Side-chain swaps in a minibinder against a plasmid stabilisation protein

The target is a plasmid stabilisation system protein from Bacillota, or possibly one domain of it. Its site combines a strand near the N-terminus with a helical surface bearing lysines and hydrophobic side chains.

Target sequence: MRYNIKYEKNCLKYLKKLDKNTQLRIIKSINQLPFGDVKKLHGNMEDYRLRVGKYRIIFSKDEKNLIINIIQIASRGEVYSKL

Starting minibinder, 94 residues: SKEEKEKYLEAFRKFLEEQKNAKENEDGTVFLTPALDRAIELAREVAEEEGGSEEEIEEKSEDLADLSLAALIYFLYDPGMTRESVNEAFMRDL

Predicted starting complex, target first:
């Protein structure tokens, strides 16, 4: 089942600050969603975390409309603003 | 090769021109799957000219499309950068 992936603008700004190789690794992993190192987050039925190396990508998954929304990208040790 | 690199740069320039007026959703988010799909189409045309198995063509097309999408993200959020400088920054490693 193929999902349409949308990004909140803060995620695009975060990606731009990363070095090219790290950016490409994260983009490639996001494009393979919903597959990958994925865990469901507690306290929210629709929010998930994708792990890519030291980075965590917070996303929501709308199975009804086949939309994945990329909400936040952070490294381990950064504060997740959404959580 | 130089000829292969130039073909990819042509496809990449076409992709960026098509995406220059990409619109945000009303909530300020941006769908990038349609742009990725278009980048794959353009990259596949070049990869098919090189030949190889269907699996090799698909893998190369996806790798190049991921690079194109990364460069689009760079372009959208750096108004001081030109398409030529973004192309050079991301495509020099081909």
């Amino acid at each position: 089942m193929r999902y349409n992936i949308k990004y909140e603008k803060n995620c695009l700004k975060y990606l731009k600050k990363l070095d090219k190789n790290t950016q490409l690794r994260i983009i490639k992993s996001i494009n393979q969603l919903p597959f990958g190192d994925v865990k469901k987050l507690h306290g929210n039925m629709e929010d998930y975390r994708l792990r890519v190396g030291k980075y965590r990508i917070i996303f929501s998954k709308d199975e009804k409309n086949l939309i994945i929304n990329i909400i936040q990208i952070a490294s381990r040790g950064e504060v997740y603003s959404k959580l | 090769s130089k000829e292969e690199k130039e073909k990819y740069l042509e496809a990449f320039r076409k992709f960026l021109e098509e995406q220059k007026n990409a619109k945000e959703n009303e909530d300020g988010t941006v769908f990038l799957t349609p742009a990725l799909d278009r980048a794959i189409e353009l990259a596949r045309e070049v990869a098919e000219e090189e030949g190889g198995s269907e699996e090799e063509i698909e893998e190369k097309s996806e790798d190049l499309a991921d690079l194109s999408l990364a460069a689009l993200i760079y372009f959208l959020y750096d108004p001081g950068m030109t398409r030529e400088s973004v192309n050079e920054a991301f495509m020099r490693d081909l």

All structures and effects on binding described here are computed predictions, not laboratory measurements. Each design makes one or more swaps in the template, meaning the best binder so far.

1. Does D93N give this binder better affinity than the template has? Binder Asp93, in helix 4, only grazes target Lys20. Result: No, far poorer predicted affinity. The model cannot place the binder with confidence. Losing a negative charge near a lysine may matter, although so faint a contact hardly explains so large a drop.

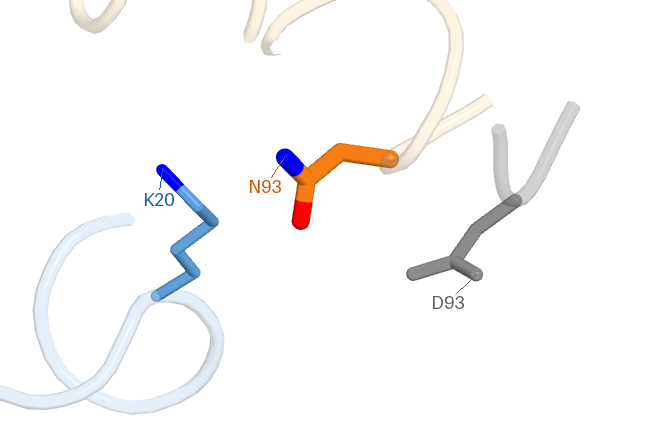
D93N beside target Lys20, with the old side chain gray, the new one orange and the target's residues blue. In every panel, a dashed line is a polar contact in that particular model; only those that persist from model to model count as bonds in the text.

2. What verdict would you give Y77F for binding the target? Binder Tyr77, in helix 3, rests against target Lys9 and Leu12, and its backbone hydrogen-bonds to Lys16. Result: Unfavourable; predicted binding goes down sharply. No reliable complex emerges. Phenylalanine lacks only the hydroxyl and could in principle make the same contacts, so they leave the loss unexplained.

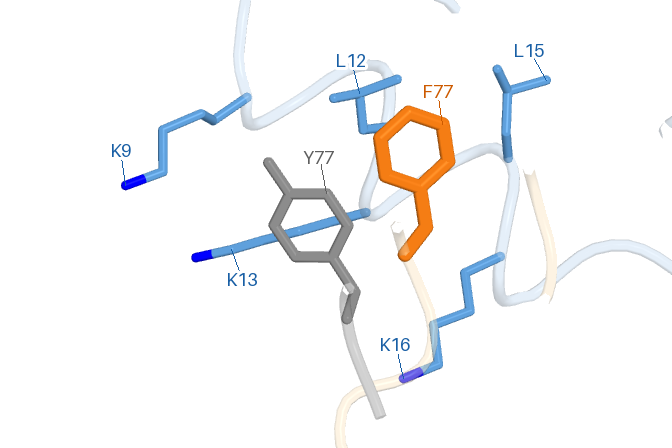
Y77F laid onto the template's pose, with target Lys9, Leu12, Lys13, Leu15 and Lys16.

3. If the binder carried N25D, would its binding get stronger? Asn25 lies in a binder loop and just brushes target Lys6. Result: No, it is predicted to weaken greatly instead. The binder's placement becomes uncertain. The contacts offer no clear cause, though another acid between binder Glu24 and Asp27 might unsettle the loop.

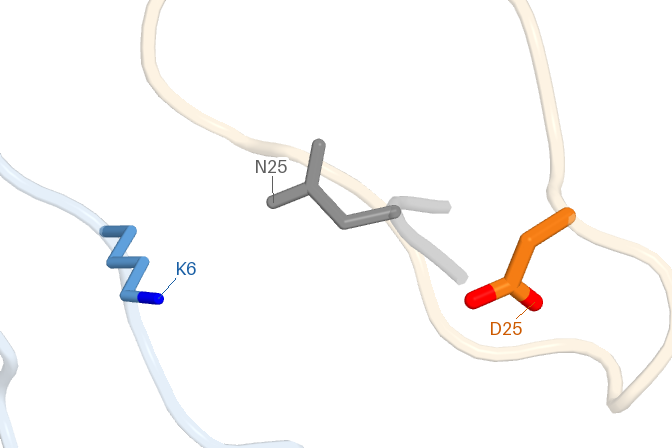
N25D laid onto the template's pose, with target Lys6.

4. Does D37Q reduce how well the binder holds onto the target? Binder Asp37, in helix 2, forms a salt bridge with target Arg2. Result: Yes, the predicted hold is greatly reduced. No dependable arrangement is found, probably because neutral glutamine cannot replace the charge pairing with arginine.

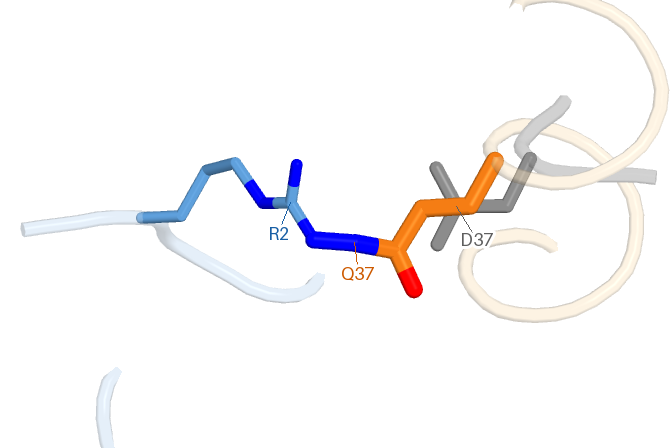
D37Q beside target Arg2.

5. Does E62R give this binder better affinity than the template has? Binder Glu62, in helix 3, has no consistent contact with the target. Result: Yes, better predicted affinity, and E62R joins the template. Arg62 makes no lasting contact either, so direct interactions do not explain the gain. Removing an acid from an acidic stretch of the binder may ease repulsion within the helix.

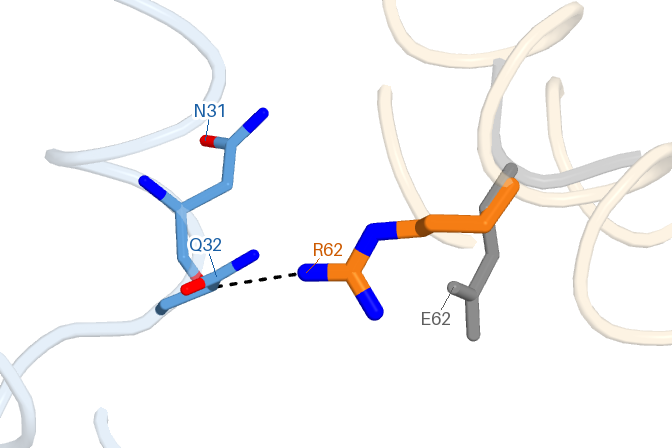
E62R with target Asn31 and Gln32.

6. What verdict would you give F31D? Phe31, in a binder loop, lies across target Asn4, Ile5, Lys6 and Ile67. Result: Unfavourable; predicted binding goes down. Asp31 keeps only the contact with Lys6, while binder Asp78 gains a salt bridge to target Lys16. A short, charged side chain probably cannot cover the strand surface as the ring does.

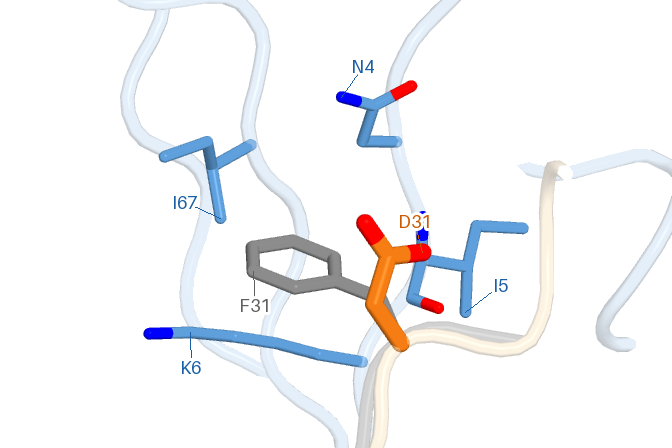
F31D with target Asn4, Ile5, Lys6 and Ile67.

7. If the binder carried T29M and D78Q, would its binding get stronger? Both sit in binder loops, Thr29 against target Lys6, Tyr7 and Glu8, and Asp78 in light contact with target Lys16. Result: No, it is expected to weaken greatly instead. The model settles on no convincing complex. Methionine may fit poorly against the strand, or the lost charge may matter, but the two effects cannot be separated.

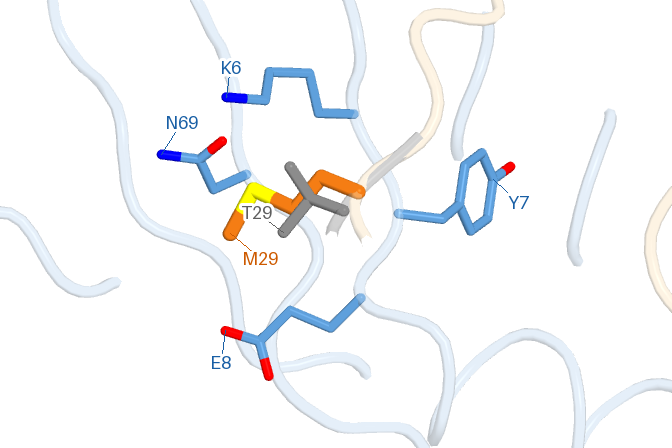
T29M with target Lys6, Tyr7, Glu8 and Asn69.

8. Does L32P reduce the binder's hold on the target? Leu32, in a binder loop, shares a backbone-to-backbone hydrogen bond with target Ile5 and leans on Tyr7. Result: Yes, the modelled hold is much reduced. The binding position is left unresolved. Proline has no amide hydrogen and restricts the backbone, so it likely disrupts pairing with the target strand.

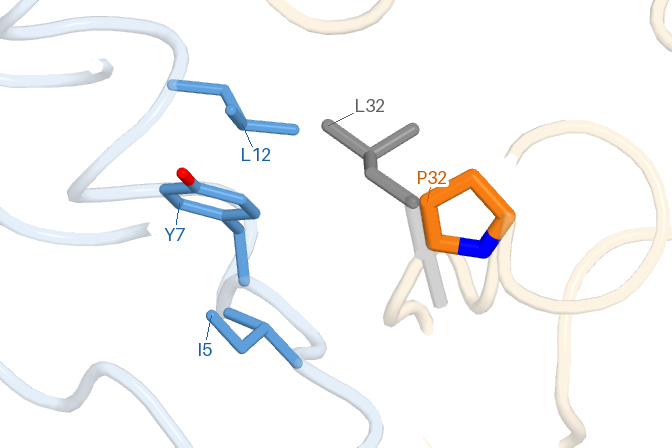
L32P with target Ile5, Tyr7 and Leu12.

9. Do F31D and D66Y together give better affinity than the template has? Binder Phe31 covers target Asn4, Ile5, Lys6 and Ile67, while binder Asp66, in helix 3, touches target Lys28 and hydrogen-bonds to Asn31. Result: No, about equal predicted affinity, so the template stays. Asp31 hydrogen-bonds to target Asn4 and touches Lys6, and Tyr66 lies against target Lys28 and Asn31. Binder Tyr74 also gains a hydrogen bond to the backbone of target Lys16. Since F31D alone does worse on this template, D66Y appears to compensate, perhaps through its broad ring.

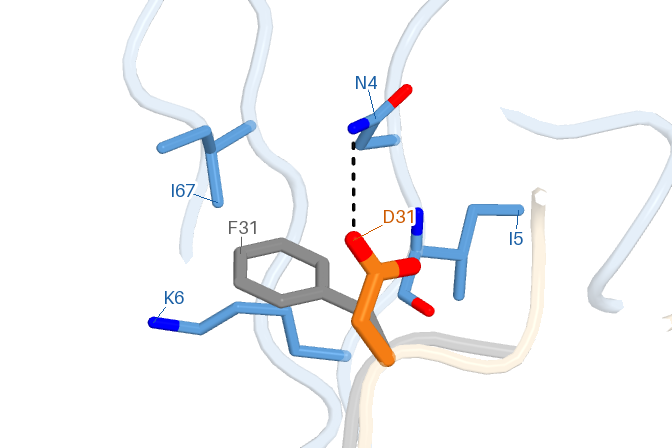
F31D, one of the paired swaps, with target Asn4, Ile5, Lys6 and Ile67.

10. What verdict would you give T33F? Binder Thr33, in helix 2, contacts target Asn4 and hydrogen-bonds to the backbone of Ile5. Result: Unfavourable; computed binding falls steeply. No trustworthy placement is found. Phenylalanine removes the hydroxyl and adds considerable bulk, and either could disturb the fit at the strand.

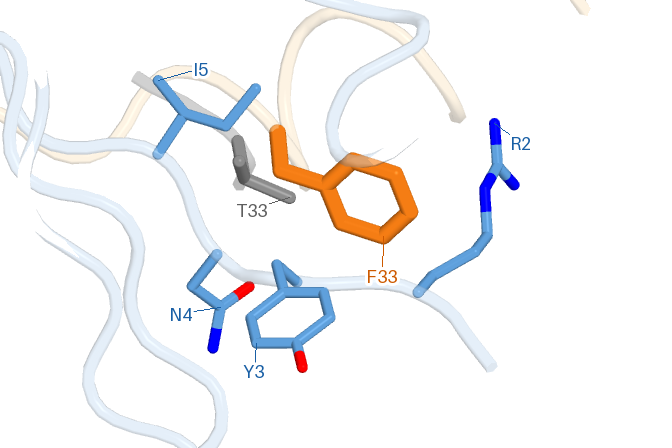
T33F with target Arg2, Tyr3, Asn4 and Ile5.

11. If the binder carried L32I and L36M, would its binding get stronger? Binder Leu32 pairs with the backbone of target Ile5 and touches Tyr7, while binder Leu36, in helix 2, meets target Asn31. Result: No, it is predicted to become far weaker. The complex is too uncertain to read contacts from. Both swaps stay hydrophobic, which suggests that shape matters, but neither can be blamed individually.

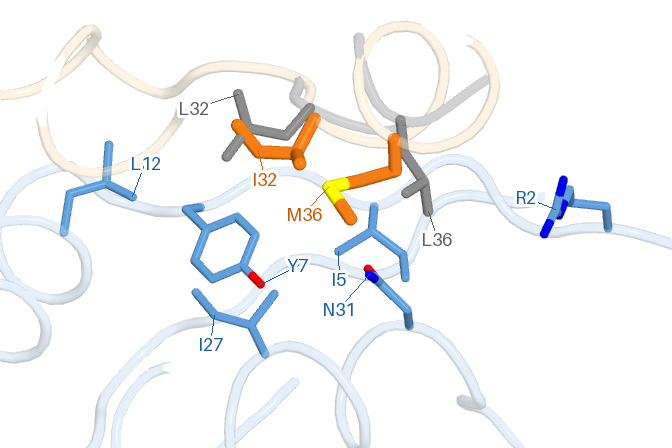
L32I and L36M with target Arg2, Ile5, Tyr7, Leu12, Ile27 and Asn31.

12. Does T33V reduce how well the binder holds on? Binder Thr33 sits against target Asn4 and makes a hydrogen bond to the Ile5 backbone. Result: Yes, the predicted hold is severely reduced. Again the binder has no well-defined position. Valine is nearly threonine's size, so the missing hydroxyl is the simplest explanation for both this design and T33F.

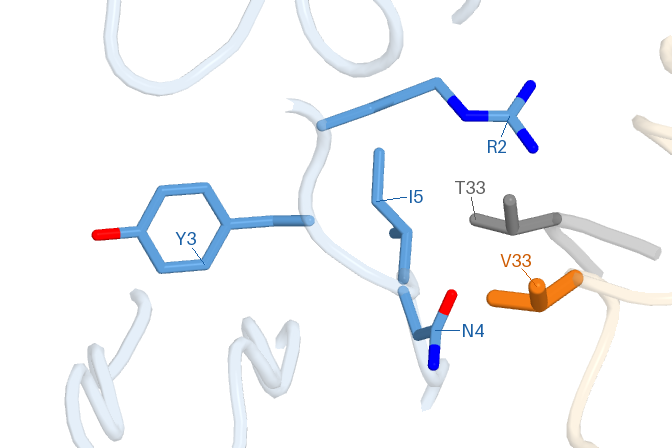
T33V with target Arg2, Tyr3, Asn4 and Ile5.

13. Does I73R give better affinity than the template has? Binder Ile73, in helix 3, nestles among target Leu12, Leu15 and Ile27. Result: No, far poorer computed affinity. The model offers no credible bound arrangement. Arginine probably fares badly because it brings a charge into a hydrophobic patch flanked by lysines.

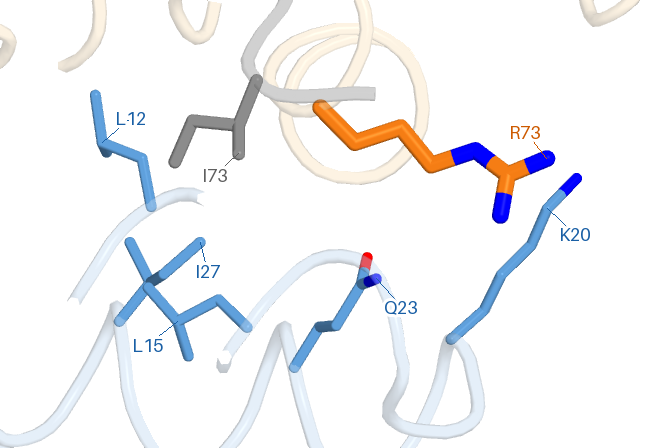
I73R with target Leu12, Leu15, Lys20, Gln23 and Ile27.

14. What verdict would you give Y74D? Binder Tyr74, in helix 3, rests on target Lys16. Result: Favourable; predicted binding goes up greatly, and Y74D joins E62R in the template. Asp74 forms a salt bridge with target Lys20 and a hydrogen bond to Gln23. These seem to outweigh losses elsewhere in the binder: Glu24's packing against target Lys9, Tyr77's backbone hydrogen bond to target Lys16, and a salt bridge from Asp93 to target Lys20. A short acid likely suits these polar neighbours better than a ring does.

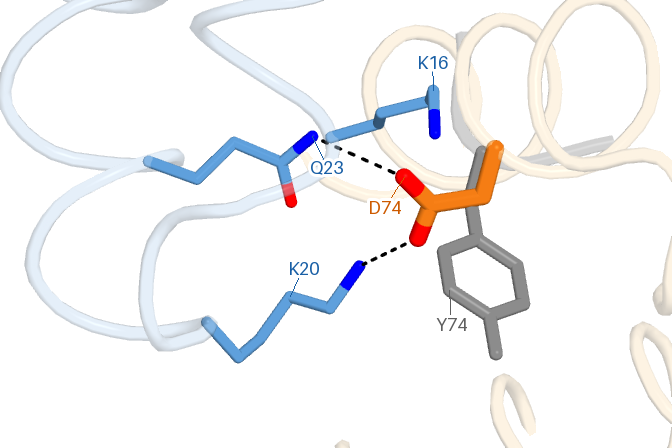
Y74D with target Lys16, Lys20 and Gln23.

15. If the binder carried R62L, would its binding get stronger? Binder Arg62, in helix 3, now skims target Asn31. Result: No, predicted binding would stay about the same, and the template keeps arginine. Leu62 has no persistent target contact, while binder Asp66 gains one with target Ile27. Because leucine serves about as well as arginine, the benefit of E62R plausibly comes from removing glutamate.

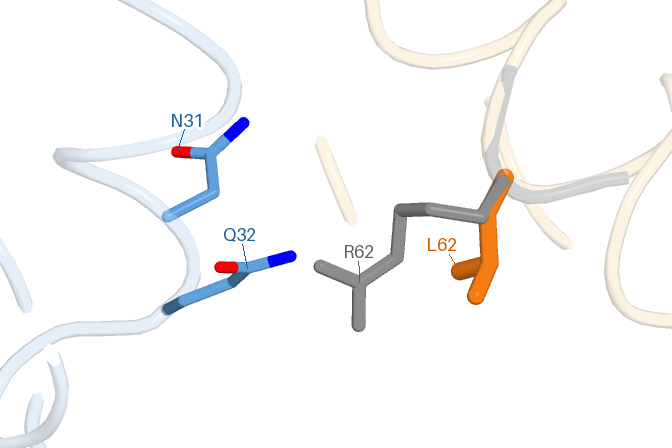
R62L with target Asn31 and Gln32.

16. Do V30A and D93L reduce the binder's hold? Val30, in a binder loop, pairs its backbone with that of target Tyr7 and touches Leu12, while binder Asp93 only just reaches target Lys20. Result: Yes, the modelled hold is greatly reduced. Ala30 keeps the backbone bond but loses Leu12, and Leu93 grazes target Lys20 and Asn21. Binder Asp27 loses its salt bridge to target Lys6 and binder Thr29 its contact with target Tyr7, though binder Tyr77 regains its backbone bond to target Lys16. A smaller side chain may loosen the loop, but D93N suggests that losing Asp93 could also contribute.

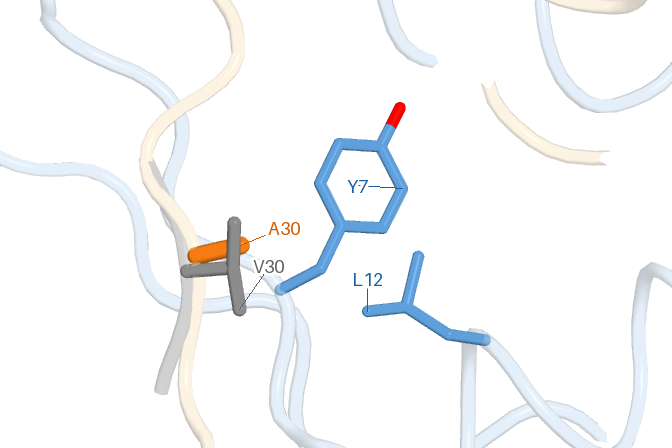
V30A with target Tyr7 and Leu12.

17. Do A22I and A71L give better affinity than the template has? Ala22, in a binder loop, has no regular target contact, and binder Ala71, in helix 3, brushes target Lys20. Result: Yes, better predicted affinity, and both swaps enter the template. Ile22 still lacks a steady partner on the target and Leu71 still only brushes Lys20, so the contacts do not explain the gain. Either larger side chain might improve the binder's own packing.

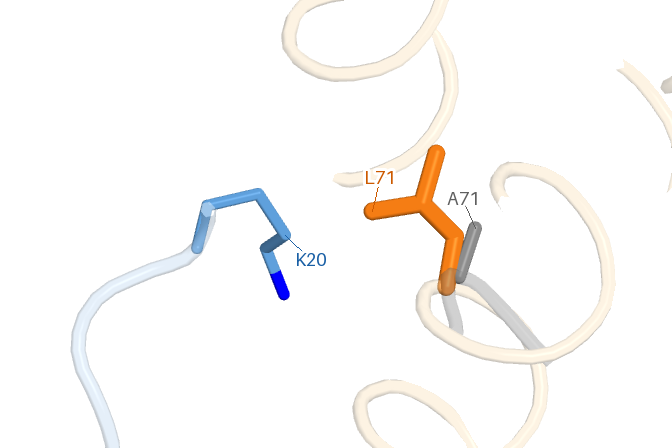
A71L beside target Lys20.

18. What verdict would you give D66G with L69Y? In binder helix 3, Asp66 touches target Lys28 and hydrogen-bonds to Asn31, while Leu69 makes glancing contact with target Ile27 and Asn31. Result: Unfavourable; predicted binding goes down heavily. The model cannot reliably position the binder. Glycine may destabilise the helix and give up contacts, or tyrosine may crowd the interface; this design cannot tell us which.

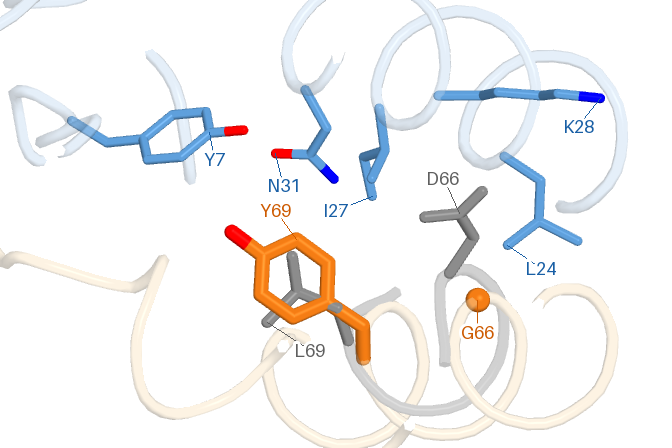
D66G and L69Y with target Tyr7, Leu24, Ile27, Lys28 and Asn31.

The best of the series is design 17, carrying A22I, E62R, A71L and Y74D. It ranks far above the start in predicted binding, and its interface is modelled with confidence.

Final sequence: SKEEKEKYLEAFRKFLEEQKNIKENEDGTVFLTPALDRAIELAREVAEEEGGSEEEIEEKSRDLADLSLALLIDFLYDPGMTRESVNEAFMRDL

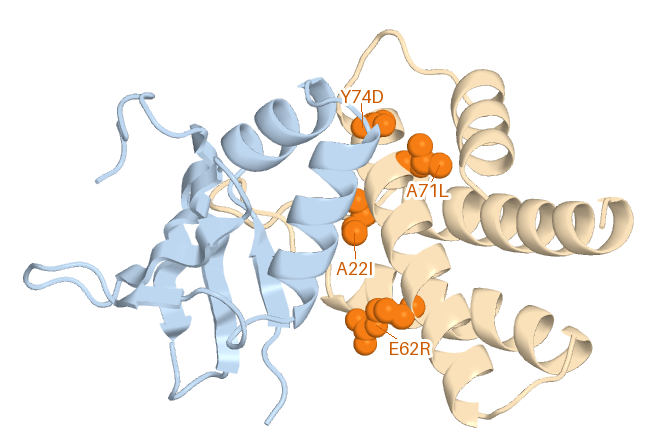
The whole final complex, with the target pale blue, the binder pale orange and the side chains that differ from the start as orange spheres.

What does this target want from a binder? Along its strand, the predictions favour backbone pairing of binder Val30 and Leu32 with target Tyr7 and Ile5. They also favour a broad hydrophobic side chain at binder position 31 and threonine's small, hydroxyl-bearing one at 33. On the target's helices, they favour nonpolar packing, with binder Ile73 against target Leu12 and Leu15, and tyrosine at binder position 77 against target Lys9 and Leu12.

Around these contacts, the predictions favour well-placed acids, especially binder Asp37 for target Arg2 and binder Asp74 for target Lys20 and Gln23. Binder Glu24, Asp27 and Asp63 also pair with target lysines, though no swap tests them. Elsewhere in the binder, they support keeping Asp93, using arginine or leucine over glutamate at 62, and taking Ile22 and Leu71 together. Position 66 appears to accept tyrosine as well as aspartate.

The binder changes they disfavour are proline at 32, aspartate alone at 25 or 31, arginine at 73, and loss of the hydroxyl at 33 or 77 or of the charge at 37 or 93. Even a chemically modest swap can carry a large predicted cost on this target.